Mutating a nanobody against a DUF695 domain protein

An arginine on a loop of the target, a DUF695 domain-containing protein from Flavobacteriaceae, lies against a framework tryptophan of the starting nanobody. The surrounding site mixes acidic and hydrophobic side chains, many on strands.

Target sequence: MSDQSMSIRVLEVGGFKATGVINMSYANFSDKDKYPYAFVIELSLVETEREYPTWEENERLEEIENNIIDILRRTQSDIHYVGKMTRRGVRDIFCYLASDDIDGEAIGAYCDTIEDTIDIHIEIEEDKDWEIVSKLIS

Starting nanobody: QVQLQESGGGLVQPGGSLRLSCAASGSIHRRYTMGWYRQPPGKQREWVATINSAGVINYADSVKGRFAISRDNAKNTVYLQMNDLKPEDTAVYYCNAVFAVTDSWGQGTQVTVSS

Structure prediction before any mutation:
């Protein structure tokens, strides 16, 4: 486990403020090409127009994130957690993996237990140059 | 990277309606937040409406109740239905797609509301 350096980053996306909590050690990470699969968790608070979740909402979102990552650990030995971004009721969590070997059935079963006020979308896609997160770690 | 092309603008009388379309090149994955923005003559671009990946919709106060955003992912298209148009709605309307921290913009379509 590398020592992590989480930084708060504020960006503008689509004209709105977005706040990121980012591991900036990835700014100089030399092995990006060895971890070409972006695993992105999108958590949406369905009935809110607030820019940021309440404390209780945030705690719930972090619990969901942790549970999904725990499932991911069952098939992935190296999970490069780059960070997360929060904007207007949406939280995106960004991880990079060496392979697309994930237990989609277990993830789906867990997500089916989550309350209807939180919508979950998860994607894995090839991103050899880490372009999805480039603004976060630059 | 998605490329966006707006259409459906034109000249309309106050109280009229228009429907704008935004066609995307390539596949719009469910996780794009799509939006409409406008730039009135001589003013800065301003936000109009967004529809996120979960289907959650937000509107600027000035258009609530008059405008409706929708998306059709199978057609790679986002729409803005504009009703009860007013002269102050005159602007170039831009489509926007946001994924993660990256956004893409269309070239715009002119809407003119004039008697």
């Amino acid at each position: 486990m590398s020592d992590q350096s989480m930084s708060i980053r504020v960006l503008e996306v689509g004209g709105f403020k977005a706040t990121g909590v980012i591991n900036m050690s990835y700014a100089n990470f030399s092995d990006k090409d060895k971890y070409p699969y972006a695993f992105v968790i999108e958590l949406s608070l369905v009935e809110t127009e607030r820019e940021y979740p309440t404390w209780e909402e945030n705690e719930r979102l972090e619990e969901i994130e942790n549970n999904i990552i725990d499932i991911l650990r069952r098939t992935q030995s190296d999970i490069h957690y780059v960070g997360k971004m929060t904007r207007r009721g949406v939280r995106d969590i960004f991880c990079y993996l060496a392979s697309d070997d994930i237990d989609g059935e277990a993830i789906g079963a867990y997500c089916d237990t989550i309350e209807d006020t939180i919508d979950i979308h998860i994607e894995i896609e090839e991103d050899k140059d880490w372009e999805i997160v480039s603004k976060l770690i630059s | 990277q998605v490329q966006l092309q707006e259409s459906g603008g034109g000249l309309v009388q106050p109280g009229g309606s228009l429907r704008l379309s935004c066609a995307a090149s390539g596949s719009i994955h469910r996780r794009y937040t799509m939006g409409w923005y406008r730039q009135p003559p001589g003013k800065q671009r301003e936000w109009v409406a967004t529809i996120n990946s979960a289907g959650v919709i937000n509107y600027a106060d000035s258009v609530k109740g008059r405008f409706a955003i929708s998306r059709d992912n199978a057609k790679n298209t986002v729409y803005l239905q504009m009703n009860d148009l007013k002269p102050e709605d005159t602007a170039v309307y831009y489509c926007n797609a946001v994924f993660a921290v990256t956004d893409s913009w269309g070239q715009g379509t002119q809407v003119t509301v004039s008697s």

All structures and outcomes here come from computation, and none was measured in the laboratory. Residues are numbered sequentially along each chain, without an antibody scheme, and every mutation is in the binder.

At the start, the binder's CDR1 forms salt bridges with target D119 and E125, CDR2 touches target E42, V46, R88 and V90, and CDR3 lies on hydrophobic target residues including V13, F94 and I132.

Round 1 tries V101F/D103L, which ranks lower than the start. In CDR3, V101 sits among target L11, M85, K135 and L136, while D103 hydrogen-bonds to the backbone of target G14. The mutant cannot be placed reliably, but phenylalanine may be too bulky, and a leucine side chain cannot make that bond.

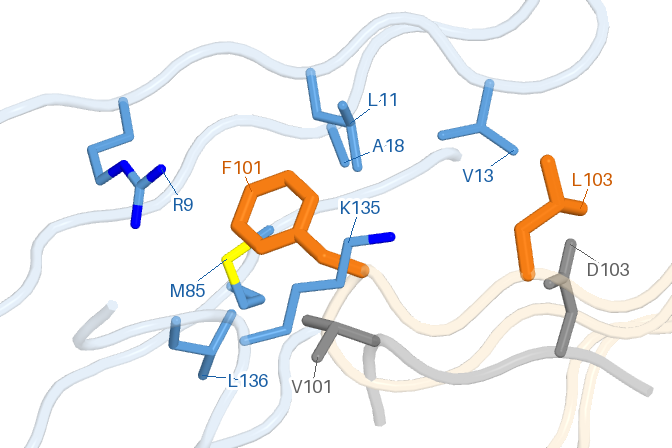
V101F/D103L near target L11, V13, M85 and L136, with old side chains gray, new ones orange and target residues blue. In every panel, a dashed line is a polar contact in that particular model; some don't hold up in repeat predictions, and the text doesn't count them.

In round 2, N96F gives a poorer predicted binder. N96 in CDR3 only grazes target G14. No dependable pose emerges for the mutant, so a lack of room for the ring is only a guess.

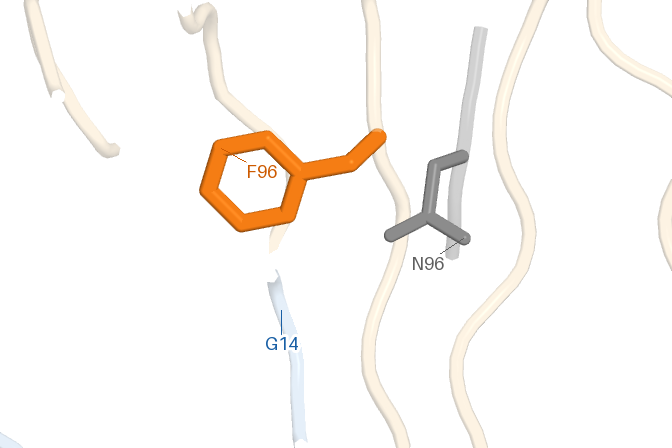
N96F beside target G14.

Round 3, R30S/S53A, ranks about level with the start, which is retained. Position 30 trades its salt bridge with target D119 for faint contact with H121 and E123. Position 53 in CDR2 trades a hydrogen bond to target E42 for packing against H121. Neither original interaction seems essential, although a new bond from binder N52 to target S44 may compensate.

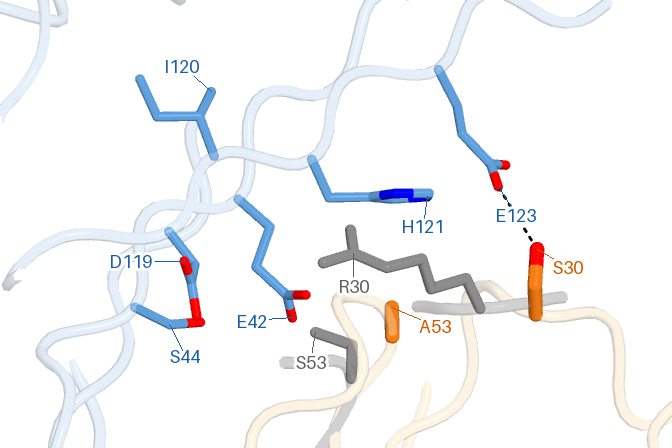
R30S/S53A with target E42, D119, H121 and E123.

With R31N/A100P in round 4, the modelled interface deteriorates. R31 lies against target E123 and pairs with E125, and A100 rests on target F94. The new contacts are uncertain. Asparagine removes a complementary charge and proline may distort CDR3, so either could be responsible.

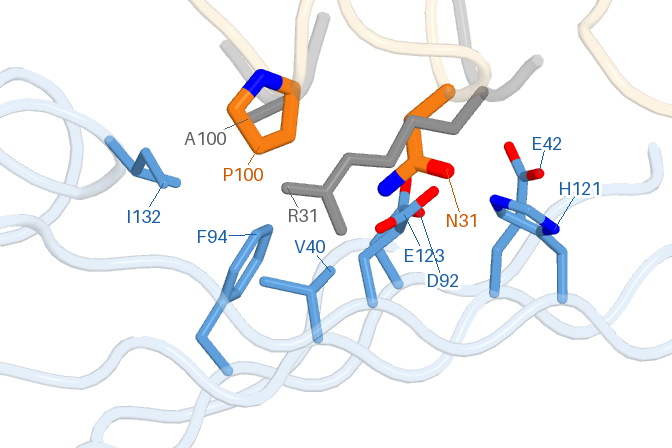
R31N/A100P with target E42, F94 and E123.

Round 5 brings R30S/N58R, and the ranking hardly moves, so neither is kept. The salt bridge to target D119 goes again. In CDR2, N58 packs against and hydrogen-bonds to target R88, whereas R58 bonds to the backbone of target L45. With other contacts also shifting, gains and losses appear to cancel.

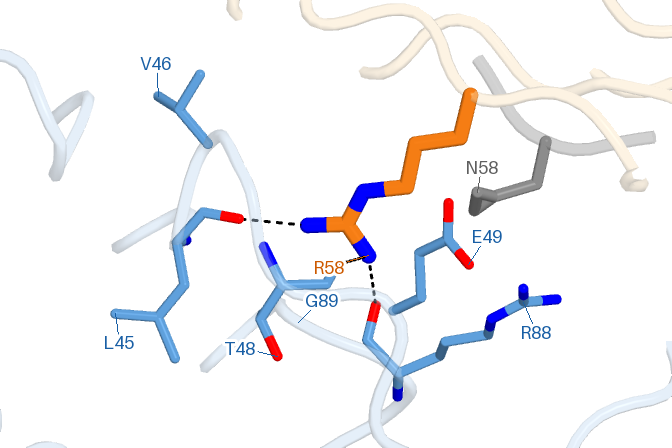
N58R with target L45, E49 and R88.

A54M/F99Y, in round 6, is neither a better nor a poorer predicted binder and is set aside. Methionine rests on target D119 as alanine does. Tyrosine preserves phenylalanine's contact with target I132 and adds a hydrogen bond to E125, while binder N52 loses its packing against target V90. An extra hydrogen bond need not bring a net gain.

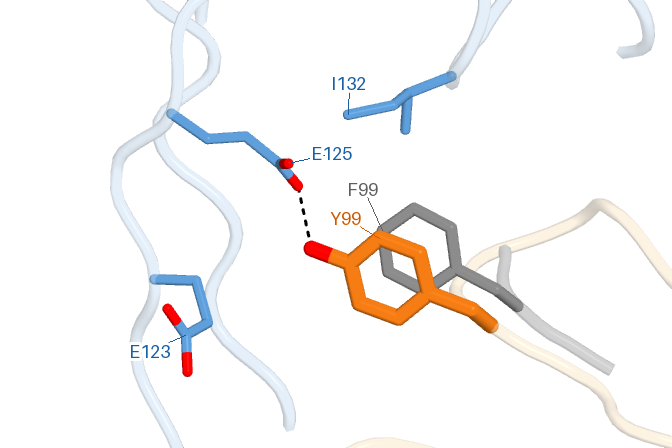
F99Y with target E123, E125 and I132.

Round 7 combines R30T/S53K/N96L and ranks lower. It replaces the side chains that bond to target D119 and E42, along with the one beside target G14. Without a trustworthy model the cause stays open, though both designs with a hydrophobic residue at 96 have fared poorly.

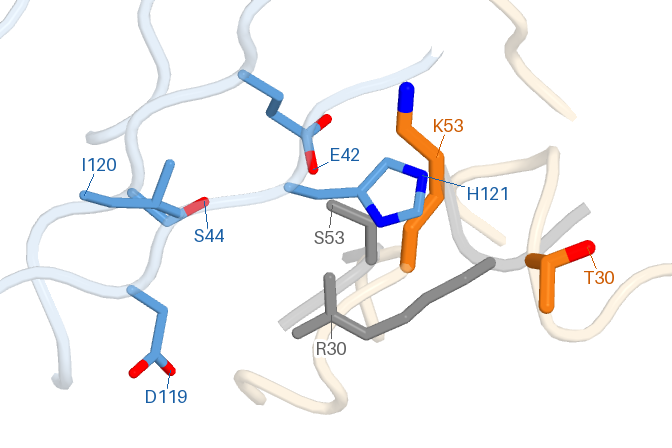
R30T/S53K with target E42, D119 and H121.

In round 8, R31K ranks higher and becomes the best design so far. Lysine keeps the salt bridge with target E125 but gives up arginine's packing against E123. The backbone of binder R30 now hydrogen-bonds to target H121, and binder N52 to target S44, while some CDR2 packing is lost. The slimmer cation may let CDR1 settle more comfortably on the acidic strand.

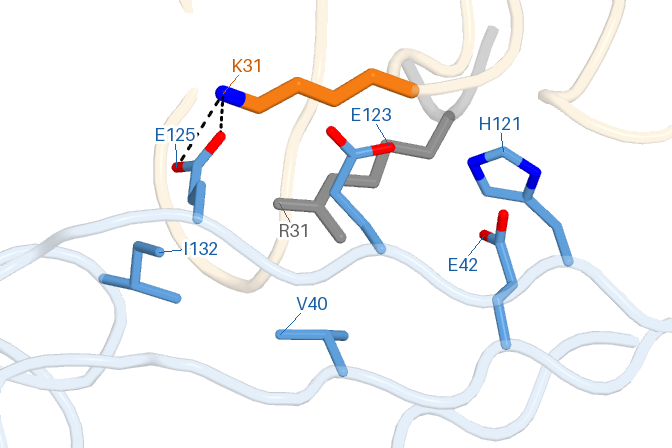
R31K with target H121, E123 and E125.

Round 9 adds N52T/A100F to that design, giving a far poorer predicted binder. N52 bonds to target S44 and A100 touches target F94, but their replacements cannot be located with confidence. Threonine may miss that bond, or phenylalanine may overfill a space suited to a methyl group.

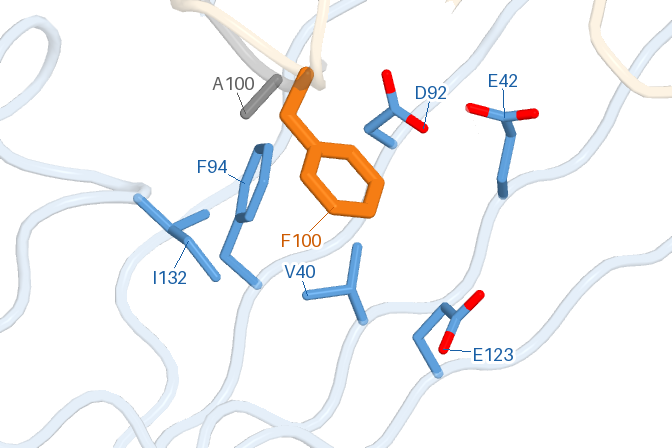
A100F with target V40, D92 and F94.

The mutation in round 10 is S53D, and the modelled interface deteriorates. Serine hydrogen-bonds to target E42 and touches H121, whereas aspartate puts a negative charge near target E42 and D119. Repulsion is the likely cause. The disturbance spreads, as binder R30 takes over target E125 from binder K31 and the hydrogen bonds gained in round 8 disappear.

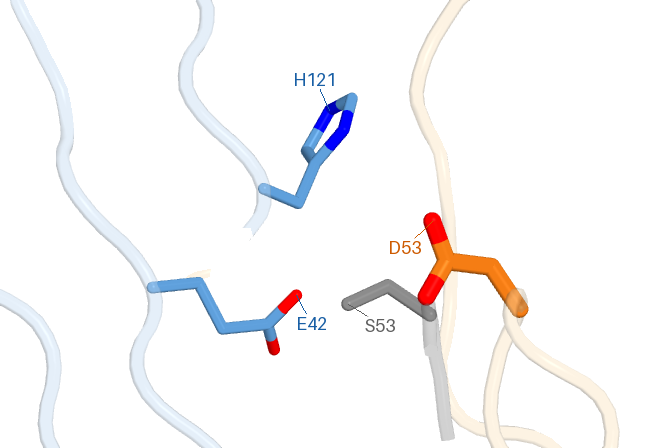
S53D with target E42 and H121.

Round 11, N58Y/V98I/D103E, yields a better predicted binder, and all three mutations are carried forward. Like the asparagine before it, Y58 only brushes the target around T48. I98 stays on target V13, and E103 keeps the backbone bond to target G14 while also reaching V13, as binder V101 now does. Fuller burial of this target valine plausibly helps, but the mutations cannot be credited separately.

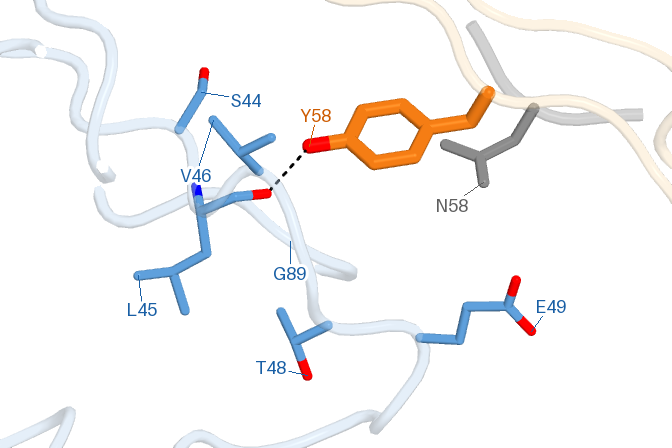
N58Y with target L45, T48 and G89.

I98L/F99I/A100L ranks far lower in round 12. Beforehand, I98 covers target V13, F99 covers target V40 and I132, and A100 meets target F94. Afterwards, the binding pose is unresolved. All three positions remain hydrophobic, which suggests that this stretch of CDR3 depends on shape as well.

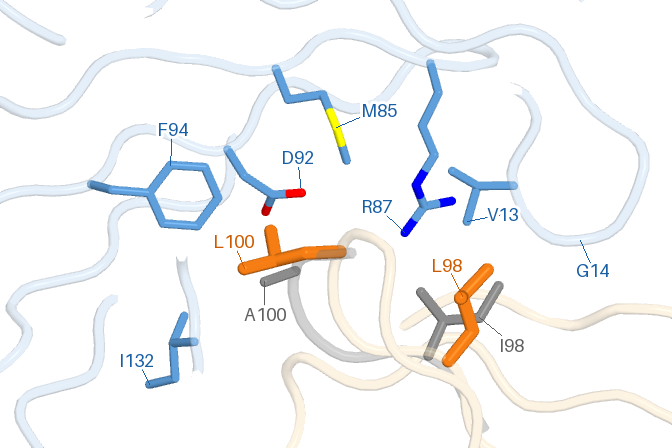
I98L/A100L with target V13, M85 and F94.

Round 13 introduces N52L/F99W, and the modelled interface improves greatly, making this the best design so far. Leucine exchanges the hydrogen bond to target S44 for packing against G89 and V90. Tryptophan keeps target V40, leaves I132 and extends across E42, E123 and E125, whose methylene groups can support a broad ring. Binder T50 also gains a bond to target R88, and binder Y58 contacts target E51. Either mutation, or both, could drive the gain.

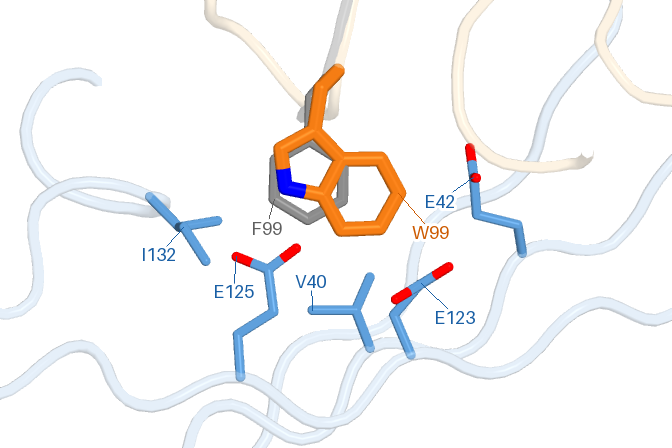
F99W with target V40, E42, E123 and E125.

In round 14, L52T ranks lower. Threonine makes no lasting contact where leucine covers target G89 and V90, and the new contacts of binder T50 and Y58 vanish. The shorter, beta-branched side chain probably cannot reach this surface.

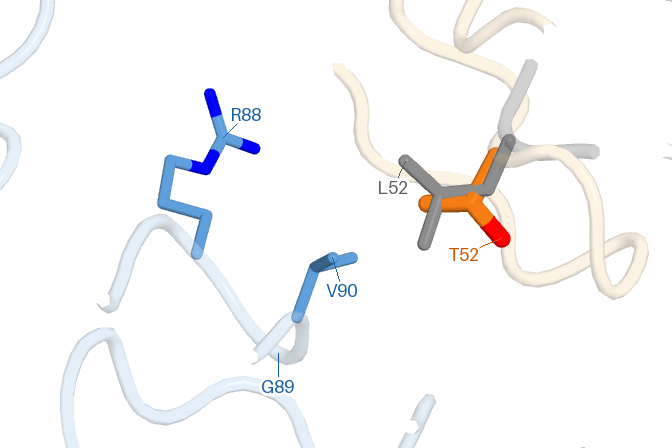
L52T with target R88, G89 and V90.

L52Q, in round 15, is a poorer predicted binder than the leucine design. Glutamine still touches target V90 and hydrogen-bonds to target S44 and the G89 backbone. Other contacts appear, but binder R30 loses its bond to target H121 and binder Y58 leaves target E51. The added bonds may not repay the cost of stripping water from an amide.

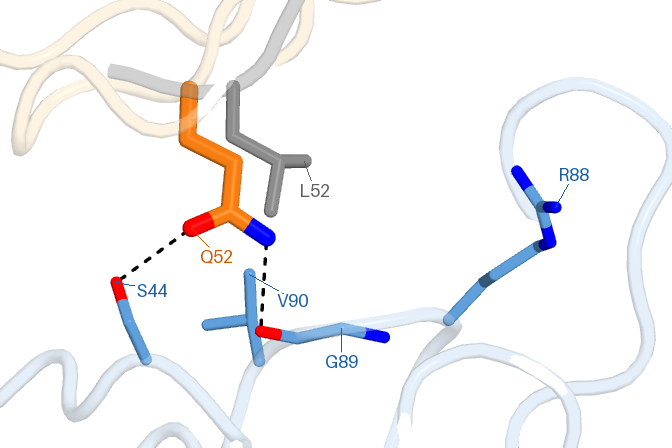
L52Q with target S44, G89 and V90.

Round 16 tests S53A/T102Y, and the modelled interface deteriorates sharply. Neither original residue has a stable target contact at this stage. Alanine skims target E42, and the CDR3 tyrosine lies on target I132 and bonds to the backbone of E131 and I132. Binder Y58 loses target E51, but the contacts do not explain so large a fall.

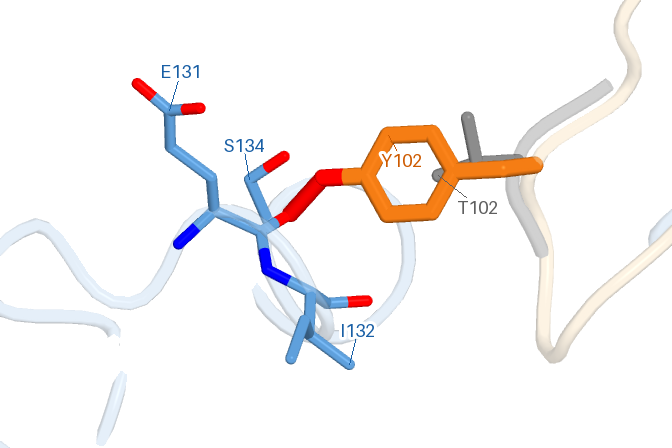
T102Y with target E131, I132 and S134.

The best design overall comes from round 13. It carries R31K/N52L/N58Y/V98I/F99W/D103E and ranks far higher than the start, with a confidently predicted interface.

Final sequence: QVQLQESGGGLVQPGGSLRLSCAASGSIHRKYTMGWYRQPPGKQREWVATILSAGVIYYADSVKGRFAISRDNAKNTVYLQMNDLKPEDTAVYYCNAIWAVTESWGQGTQVTVSS

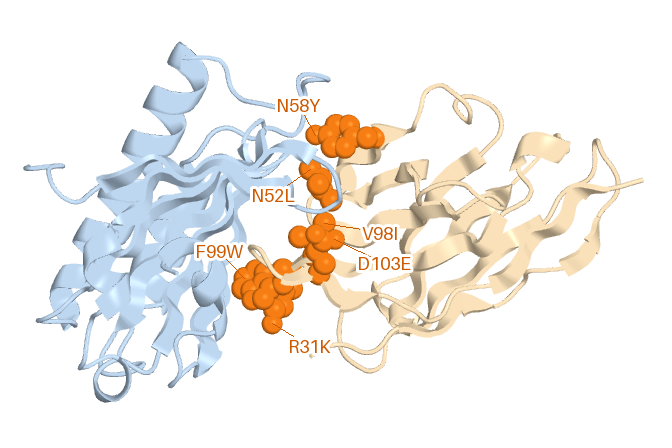
The final complex, with the target pale blue, the binder pale orange and the side chains that differ from the start as orange spheres.

Against this target, the predictions favor a positive charge at binder position 31 facing target E125, with lysine ahead of arginine, and a nonpolar leucine at 52 on target G89 and V90. In CDR3 they favor a broad aromatic at 99 over target V40 and the nearby glutamates, plus I98 and E103 around target V13 and G14. These three, like Y58 against target E51 and R88, are supported only in combination. The best model also keeps a small A100 on target F94 and V101 among target M85, K135 and L136, with framework Y37 on target G14 and framework W47 on target F16 and R88.

The predictions disfavor aspartate at binder position 53, threonine or glutamine in place of leucine at 52, and phenylalanine at 96. Combinations that enlarge positions 100, 101 or 102 also rank lower. Overall, they reward close fit and matched charge more consistently than added hydrogen bonds.